# Shaping a minibinder for a YkgJ family protein

How does a small helical protein hold on to a surface that is partly oily and partly charged? This site on a bacterial YkgJ family cysteine cluster protein mixes leucines and methionines with glutamate, glutamine, lysine and arginine. A binder has to cover nonpolar surface while compensating any polar groups it shields from water. All structures and binding effects described here are computed, not measured.

Target sequence: MAKKRGSRGSSSRAHALEDALVSLDRSRGPLFLEKDQEVTSGKVRADGQRDPHCCRRPQNRMRISDLEAIDISRAFSEKPHLKGKAEQVLQKMGRSLMFIGDTTKAQPYDCPLLDGDSCLVHRAAKPIECLAIRPDETFSSEGKRSIERRDQLNQKLFGDRWDYKSIPLLLASYLMDPEGAAVGKSGSTLRKEMQKQKRKQESRRRDEQDPSR

Starting binder, 93 residues: NGGFTPKQFHSAQFLLNQIRDFVEFVGREYPELRERTREYLRQAAEAVNGGDAERIREVLKRLLDYVGPRRPELAPQIDFLRNLHDYVMRKRQ

Predicted structure:
Amino acid sequence: MAKKRGSRGSSSRAHALEDALVSLDRSRGPLFLEKDQEVTSGKVRADGQRDPHCCRRPQNRMRISDLEAIDISRAFSEKPHLKGKAEQVLQKMGRSLMFIGDTTKAQPYDCPLLDGDSCLVHRAAKPIECLAIRPDETFSSEGKRSIERRDQLNQKLFGDRWDYKSIPLLLASYLMDPEGAAVGKSGSTLRKEMQKQKRKQESRRRDEQDPSR
Amino acid sequence: NGGFTPKQFHSAQFLLNQIRDFVEFVGREYPELRERTREYLRQAAEAVNGGDAERIREVLKRLLDYVGPRRPELAPQIDFLRNLHDYVMRKRQ
Repeated sequence: MAKKRGSRGSSSRAHALEDALVSLDRSRGPLFLEKDQEVTSGKVRADGQRDPHCCRRPQNRMRISDLEAIDISRAFSEKPHLKGKAEQVLQKMGRSLMFIGDTTKAQPYDCPLLDGDSCLVHRAAKPIECLAIRPDETFSSEGKRSIERRDQLNQKLFGDRWDYKSIPLLLASYLMDPEGAAVGKSGSTLRKEMQKQKRKQESRRRDEQDPSR
Repeated sequence: NGGFTPKQFHSAQFLLNQIRDFVEFVGREYPELRERTREYLRQAAEAVNGGDAERIREVLKRLLDYVGPRRPELAPQIDFLRNLHDYVMRKRQ
């Protein structure tokens, strides 16, 4: 019994999405407190960000969920410092994909959200694992709880078929369709809709070029 | 009606830069594909400069149809470029 909630009206979906995003953001609070404690040890910069090596090859193998990708896409639509930067991020995604193989195998990549030495979404929509990971590449008990909560929120919103992929593979569809992100479509739905649009455009062109049939 | 507005030209140039990055990557990693993919890049650049949106679409399709069957492992990169083209077309309306 795995009927998608997305068959209901958009206002019900919008409410569920907003509740999930609020819960996701609350999971970040304890993780930011951990970062404040790490600043004194010199393991985290004074602005609360890590040295960027974990966002670059060869270390960065981070994956994000559909909900986190939606959160990021909405931040690019809503936050003043991110407006107009989607093209920059898409350009970096194209480059990162040159180092990523098929989706069944995680490979290291340069994070397209890294701008210089700082993450564009650090205070806006930071993915849970990216925030939770410690300098020694482990997670605290609090980090593990936040990851489990992130998974539960995705399960609740998308059922068993939510995606968990590297940023270039998952986020691109959401940045290319911010309206779909805003209403909480899954990555698989976005990709299916993009394919459907391509087939419609191709069929129309054939009809215009060949009026027979 | 040929020509792009400045906004349309910016978007087409953004797409062309992504096509160039892809062609340069393919030429480095798969030298046997270099000459043909570079020719498609030249055709795409000509179409962008001439403001010919339909030609850009045709050339991109030919480029990706040439590379895809010969290097199936590049499917993520190919899908990205196809989706980016559709995104750019929506943005230029």

The binder's first helix lies along target Glu87, Gln91, Arg95 and Met98, while its fourth covers a patch including target Leu90, Leu97 and Met176. Every mutation is in the binder, and each variant is built from and compared with the incumbent, the best design so far.

## The two contact helices

What happens when p.Gln18Asn shortens a first-helix amide that rests against target Gln91? Predicted binding is stronger, and this variant becomes the incumbent. Asn18 still touches Gln91, while binder Asp21 gains a hydrogen bond to that glutamine and packs against target Arg95. The shorter amide may leave its neighbor room to settle.

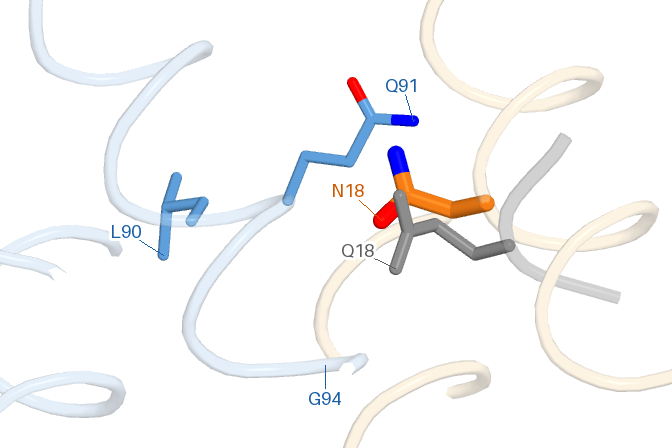
The p.Gln18Asn site, with the old side chain gray, the new one orange, and target Leu90, Gln91 and Gly94 blue. Throughout, dashed lines are the polar contacts of just the one model drawn; the text goes by what most predictions agree on, which may be fewer bonds.

On the fourth helix, Phe80 touches target Leu90, Met93, Gly94, Leu97, Ala172 and Met176, so how does p.Phe80Leu fare? It is computed to be highly unfavorable. Of those partners only Leu97 remains, although binder Pro76 picks up target Thr103. Leucine is hydrophobic but apparently cannot span the pocket as the ring does.

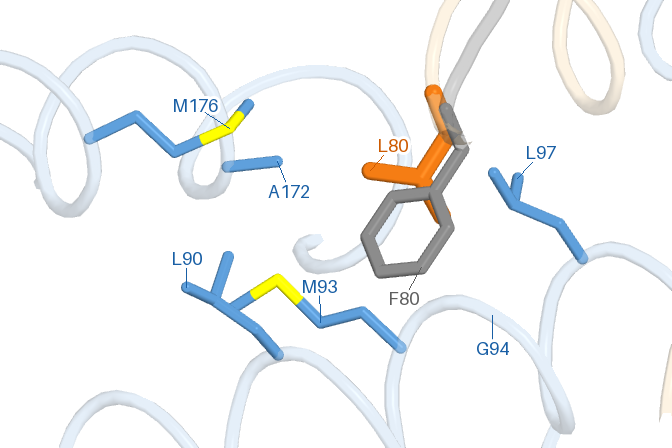
Mutation p.Phe80Leu among target Leu90, Met93, Gly94, Leu97, Ala172 and Met176.

What does p.His10Arg do in the first helix, where histidine hydrogen-bonds to target Glu87? It is expected to reduce affinity. Despite its complementary charge, arginine finds no stable partner, and contacts elsewhere lapse, including the bond from binder Asp21 to target Gln91. Losing the bond to Glu87 with nothing to replace it may account for the cost.

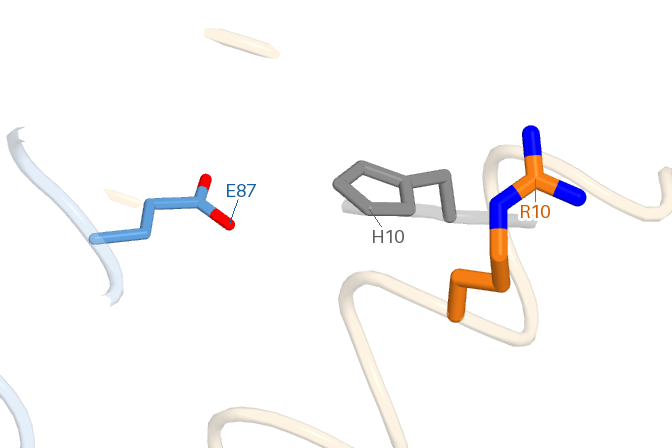
Mutation p.His10Arg beside target Glu87.

What follows when p.Tyr87Ser removes a fourth-helix ring lying on target Leu90 and Met176? Predicted binding is about the same, and the incumbent stays. Serine touches Met176 and hydrogen-bonds to its backbone, while binder Arg90 loses its own bond there. The new bond may offset what is lost.

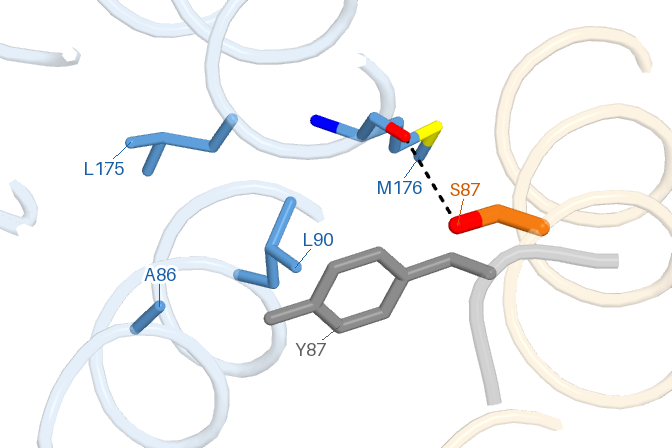
Mutation p.Tyr87Ser with target Ala86, Leu90, Leu175 and Met176.

First-helix Asp21 forms a salt bridge with target Arg95 and a hydrogen bond with target Gln91, so what is the effect of p.Asp21Thr? Predicted binding is much weaker. Threonine still touches Arg95 but makes neither polar link, and binder Asn18 loses contact with Gln91. A short, neutral side chain probably cannot replace a carboxylate that serves both partners.

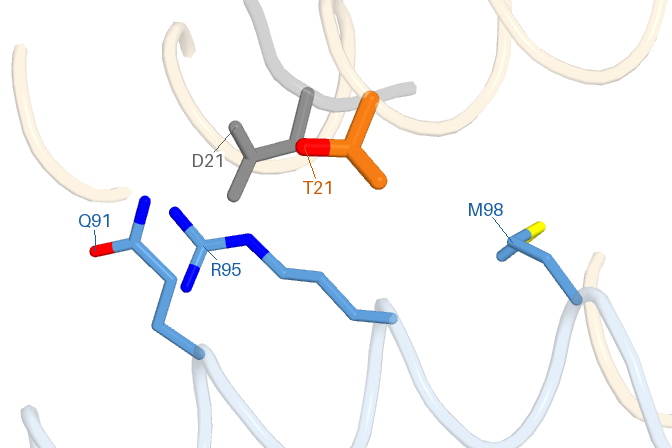
Mutation p.Asp21Thr near target Gln91, Arg95 and Met98.

## Around target Met176

How does p.Tyr87Leu, an aliphatic replacement for the ring against target Leu90 and Met176, compare? It is expected to reduce affinity sharply. Leucine keeps only Met176, and binder Arg90 again loses its backbone bond. Unlike serine, leucine has no hydroxyl to supply a substitute, which may explain the difference.

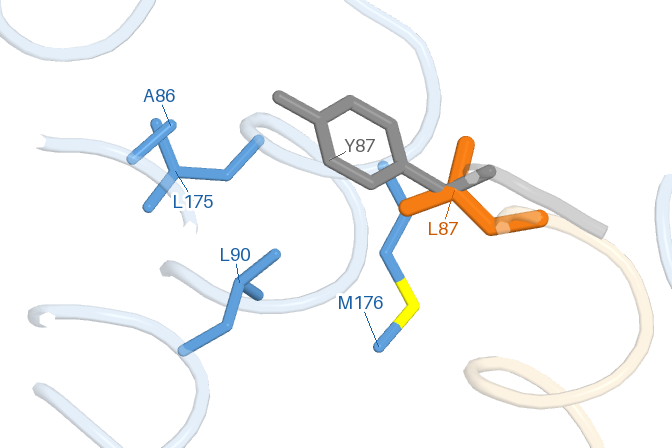
Mutation p.Tyr87Leu with target Ala86, Leu90, Leu175 and Met176.

And if p.Tyr87Arg puts a long, charged side chain in place of that same ring? The mutation is computed to be unfavorable. Arginine reaches target Met176 and Asp177, and binder His10 adds packing on target Glu87. These gains seem insufficient to repay the lost contact with target Leu90 and the backbone bond that binder Arg90 again gives up.

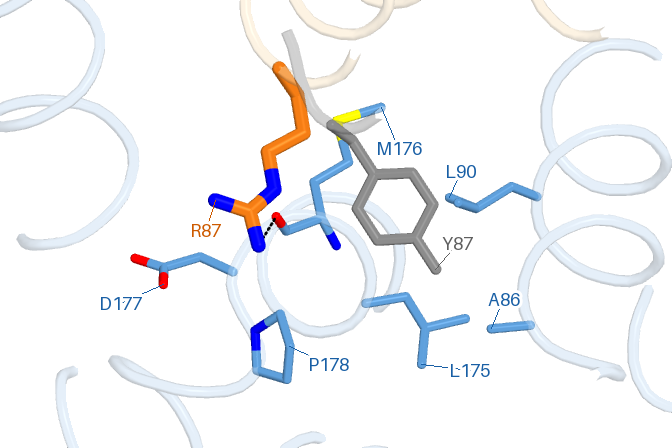
Mutation p.Tyr87Arg with target residues including Leu90, Met176 and Asp177.

## Along target Glu87 and Gln91

What comes of p.Asn18Leu, which swaps the amide against target Gln91 for a hydrocarbon of similar size? Predicted binding is weaker. Leucine touches target Gln91 and Gly94, and the fourth helix gains contacts with target loop residues Gly101 and Thr103. However, binder Asp21 loses its hydrogen bond to Gln91, suggesting that this polar link outweighs the added contacts.

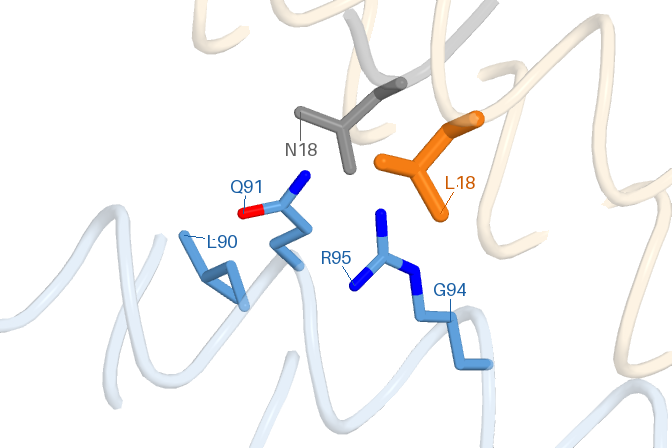
Mutation p.Asn18Leu facing target Leu90, Gln91, Gly94 and Arg95.

First-helix Ser11 has no consistent contact with the target, so does p.Ser11Tyr matter? It is expected to enhance affinity, and Tyr11 joins Asn18 in the incumbent. The tyrosine packs against target Glu87 and hydrogen-bonds to it, as binder Tyr87 now does too, while binder His10 gives up its bond. The ring probably helps by carrying a hydroxyl across a gap that serine cannot span.

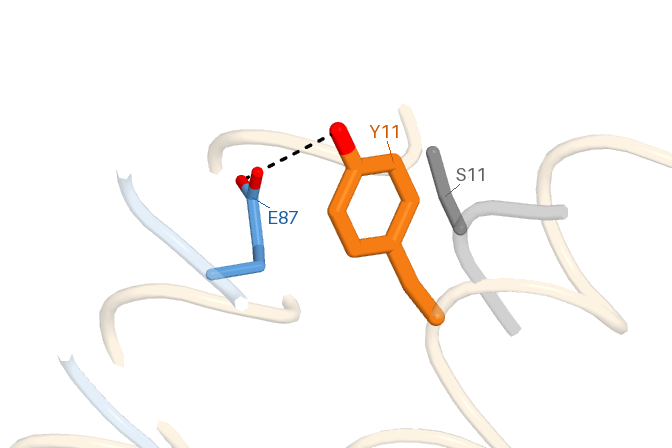
Mutation p.Ser11Tyr beside target Glu87.

What if p.Asn18Ser further shortens the side chain resting on target Gln91? This is computed to be unfavorable. Serine makes no lasting target contact, and binder Leu84 leaves target Leu90, although binder Phe22 gains target Met98. Asparagine seems to strike a balance, reaching Gln91 without disturbing the bond from binder Asp21.

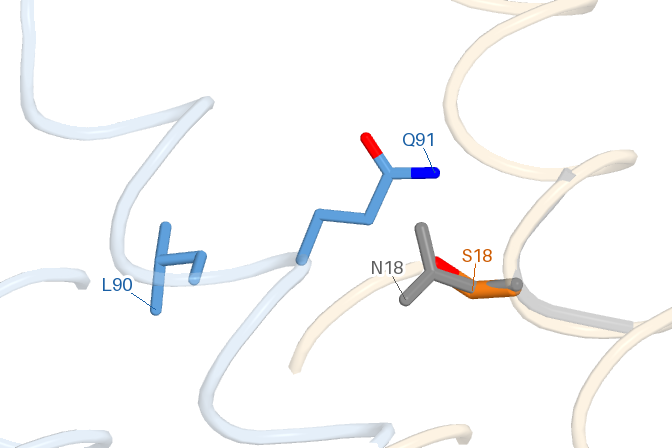
Mutation p.Asn18Ser near target Leu90 and Gln91.

## The binder's fourth helix

Does moving a branch point with p.Leu84Ile matter, where leucine touches target Leu90 and Met176? Expected affinity is essentially unchanged, and Leu84 stays. Isoleucine retains only Met176, while target Leu90 also loses binder Phe80 and gains binder Phe14. The packing appears to be redistributed at little cost.

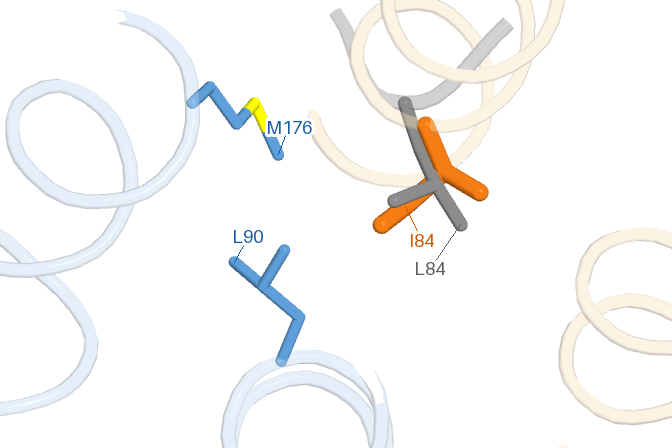
Mutation p.Leu84Ile with target Leu90 and Met176.

What about p.Asp86Ser, which removes a charge that only grazes target Met194, Lys198 and Gln201? The mutation is computed to be roughly neutral and is not kept. Serine merely brushes Gln201, consistent with a peripheral position that contributes little either way.

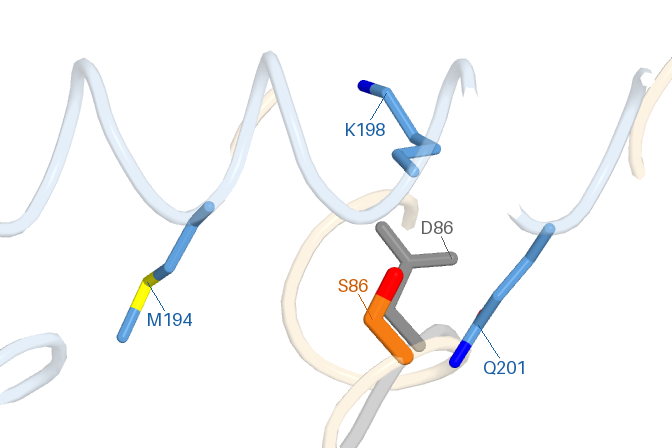
Mutation p.Asp86Ser near target Met194, Lys198 and Gln201.

Binder Gln77 lies against target Leu97 and Met98 and hydrogen-bonds to the Leu97 backbone, so what does p.Gln77Ala bring? Predicted binding is stronger, and Ala77 enters the incumbent. Alanine loses the bond but keeps both nonpolar contacts. Elsewhere, binder Phe22 gains target Met98, binder His10 takes over target Glu87 from Tyr11, and binder Leu84 leaves target Leu90. A compact, helix-favoring residue may provide the useful packing without the cost of immobilizing and dehydrating an amide.

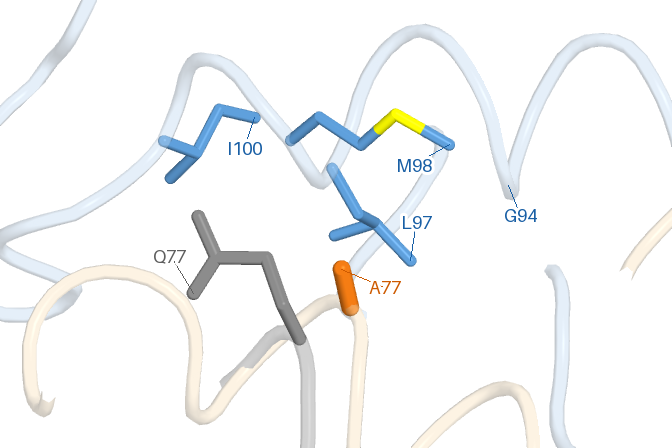
Mutation p.Gln77Ala with target Gly94, Leu97, Met98 and Ile100.

How does this incumbent respond to p.Phe80Asn, which replaces the ring in the pocket between target Leu90, Leu97 and Met176 with an amide? The mutation is expected to reduce affinity. Asparagine touches only Leu97, which binder Pro76 releases, and target Glu87 switches back from binder His10 to Tyr11. An underfilled pocket is the likely cause, though the contacts do not clearly explain why the penalty is milder than leucine's in an earlier incumbent.

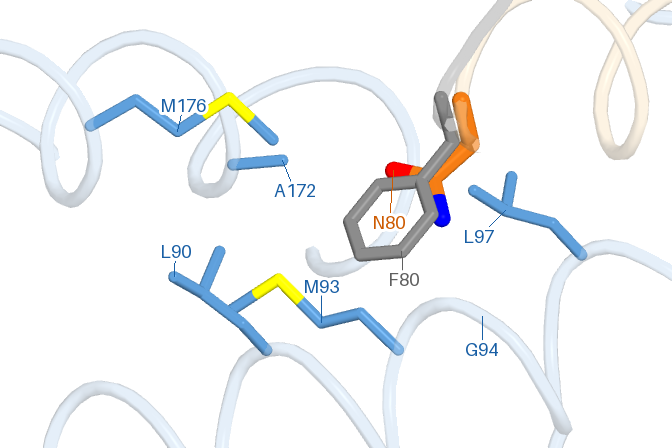
Mutation p.Phe80Asn among target Leu90, Met93, Gly94, Leu97, Ala172 and Met176.

What happens when p.Phe80Ser trades the same pocket-filling ring for a small hydroxyl side chain? Predicted binding is far weaker. The binder cannot be placed reliably on the target, so there are no new contacts to interpret. Serine presumably leaves most of the pocket empty.

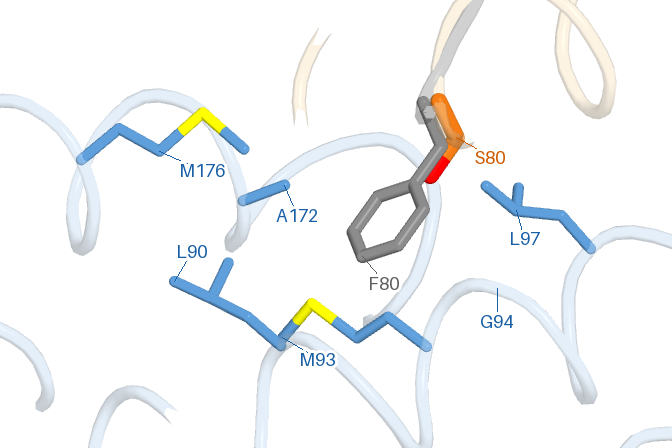
Mutation p.Phe80Ser with target Leu90, Met93, Gly94, Leu97, Ala172 and Met176.

## The first helix's charged partners

Does the extra methylene of p.Asp21Glu matter to the acid linking target Gln91 and Arg95? Predicted binding holds about level, and Asp21 stays. Glutamate preserves the hydrogen bond and salt bridge and adds packing on Gln91, while binder Asn83 loses a bond to target Lys198. Set beside threonine, this suggests that the carboxylate matters more than its exact reach.

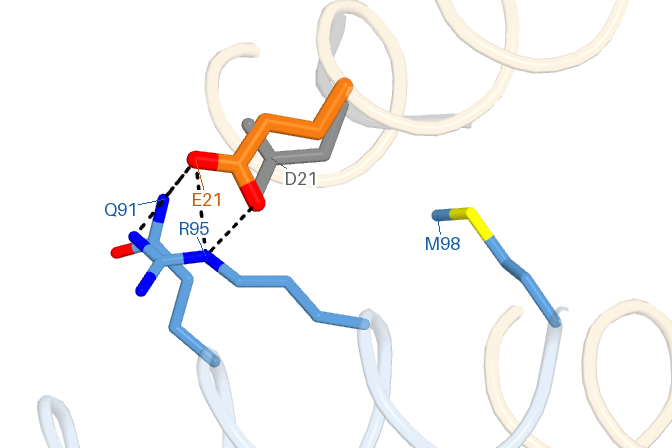
Mutation p.Asp21Glu near target Gln91, Arg95 and Met98.

With binder His10 both touching and hydrogen-bonding to target Glu87, what does p.His10Lys do? It leaves expected affinity much the same and is not carried forward. Lysine, like arginine, finds no steady partner, but binder Tyr11 packs against Glu87 and binder Tyr87 hydrogen-bonds to it. This backup, absent from the arginine variant, may explain the tolerance.

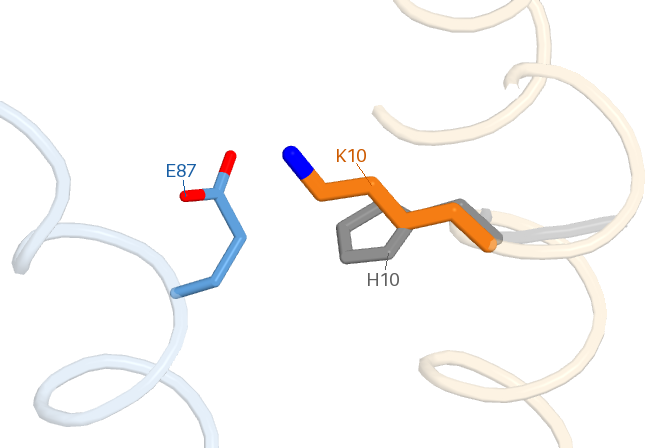
Mutation p.His10Lys beside target Glu87.

## The whole interface

The best design carries p.Ser11Tyr, p.Gln18Asn and p.Gln77Ala, and its predicted binding is far stronger than that of the start, with a confidently modelled interface.

Its sequence: NGGFTPKQFHYAQFLLNNIRDFVEFVGREYPELRERTREYLRQAAEAVNGGDAERIREVLKRLLDYVGPRRPELAPAIDFLRNLHDYVMRKRQ

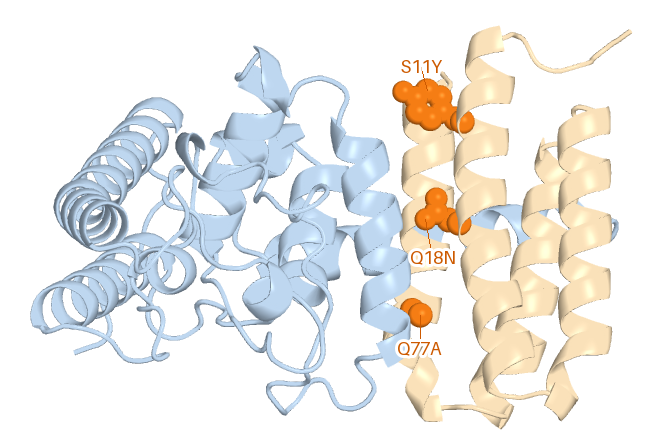
The final complex, with the target pale blue, the binder pale orange, and side chains that differ from the start as orange spheres.

On the binder's fourth helix, the predictions favor phenylalanine at position 80, filling the pocket that runs from target Leu90 and Leu97 to Ala172 and Met176. Leucine, asparagine and serine all fall short there. Position 77 does better with alanine than glutamine against target Leu97 and Met98. Position 87 accepts tyrosine or serine, both bearing hydroxyls, beside target Met176, whereas leucine and arginine are disfavored. Positions 84 and 86 tolerate the modest mutations tried.

On the first helix, the predictions favor a carboxylate at position 21 for target Arg95 and Gln91, supported by asparagine at 18 rather than glutamine, leucine or serine. Tyrosine at 11 offers target Glu87 an alternative partner to binder His10, which holds it in the best design. The modelled results argue against shrinking the pocket ring, removing the acid at 21, or assuming that a long cation at 10 will pair with a glutamate simply because it is nearby.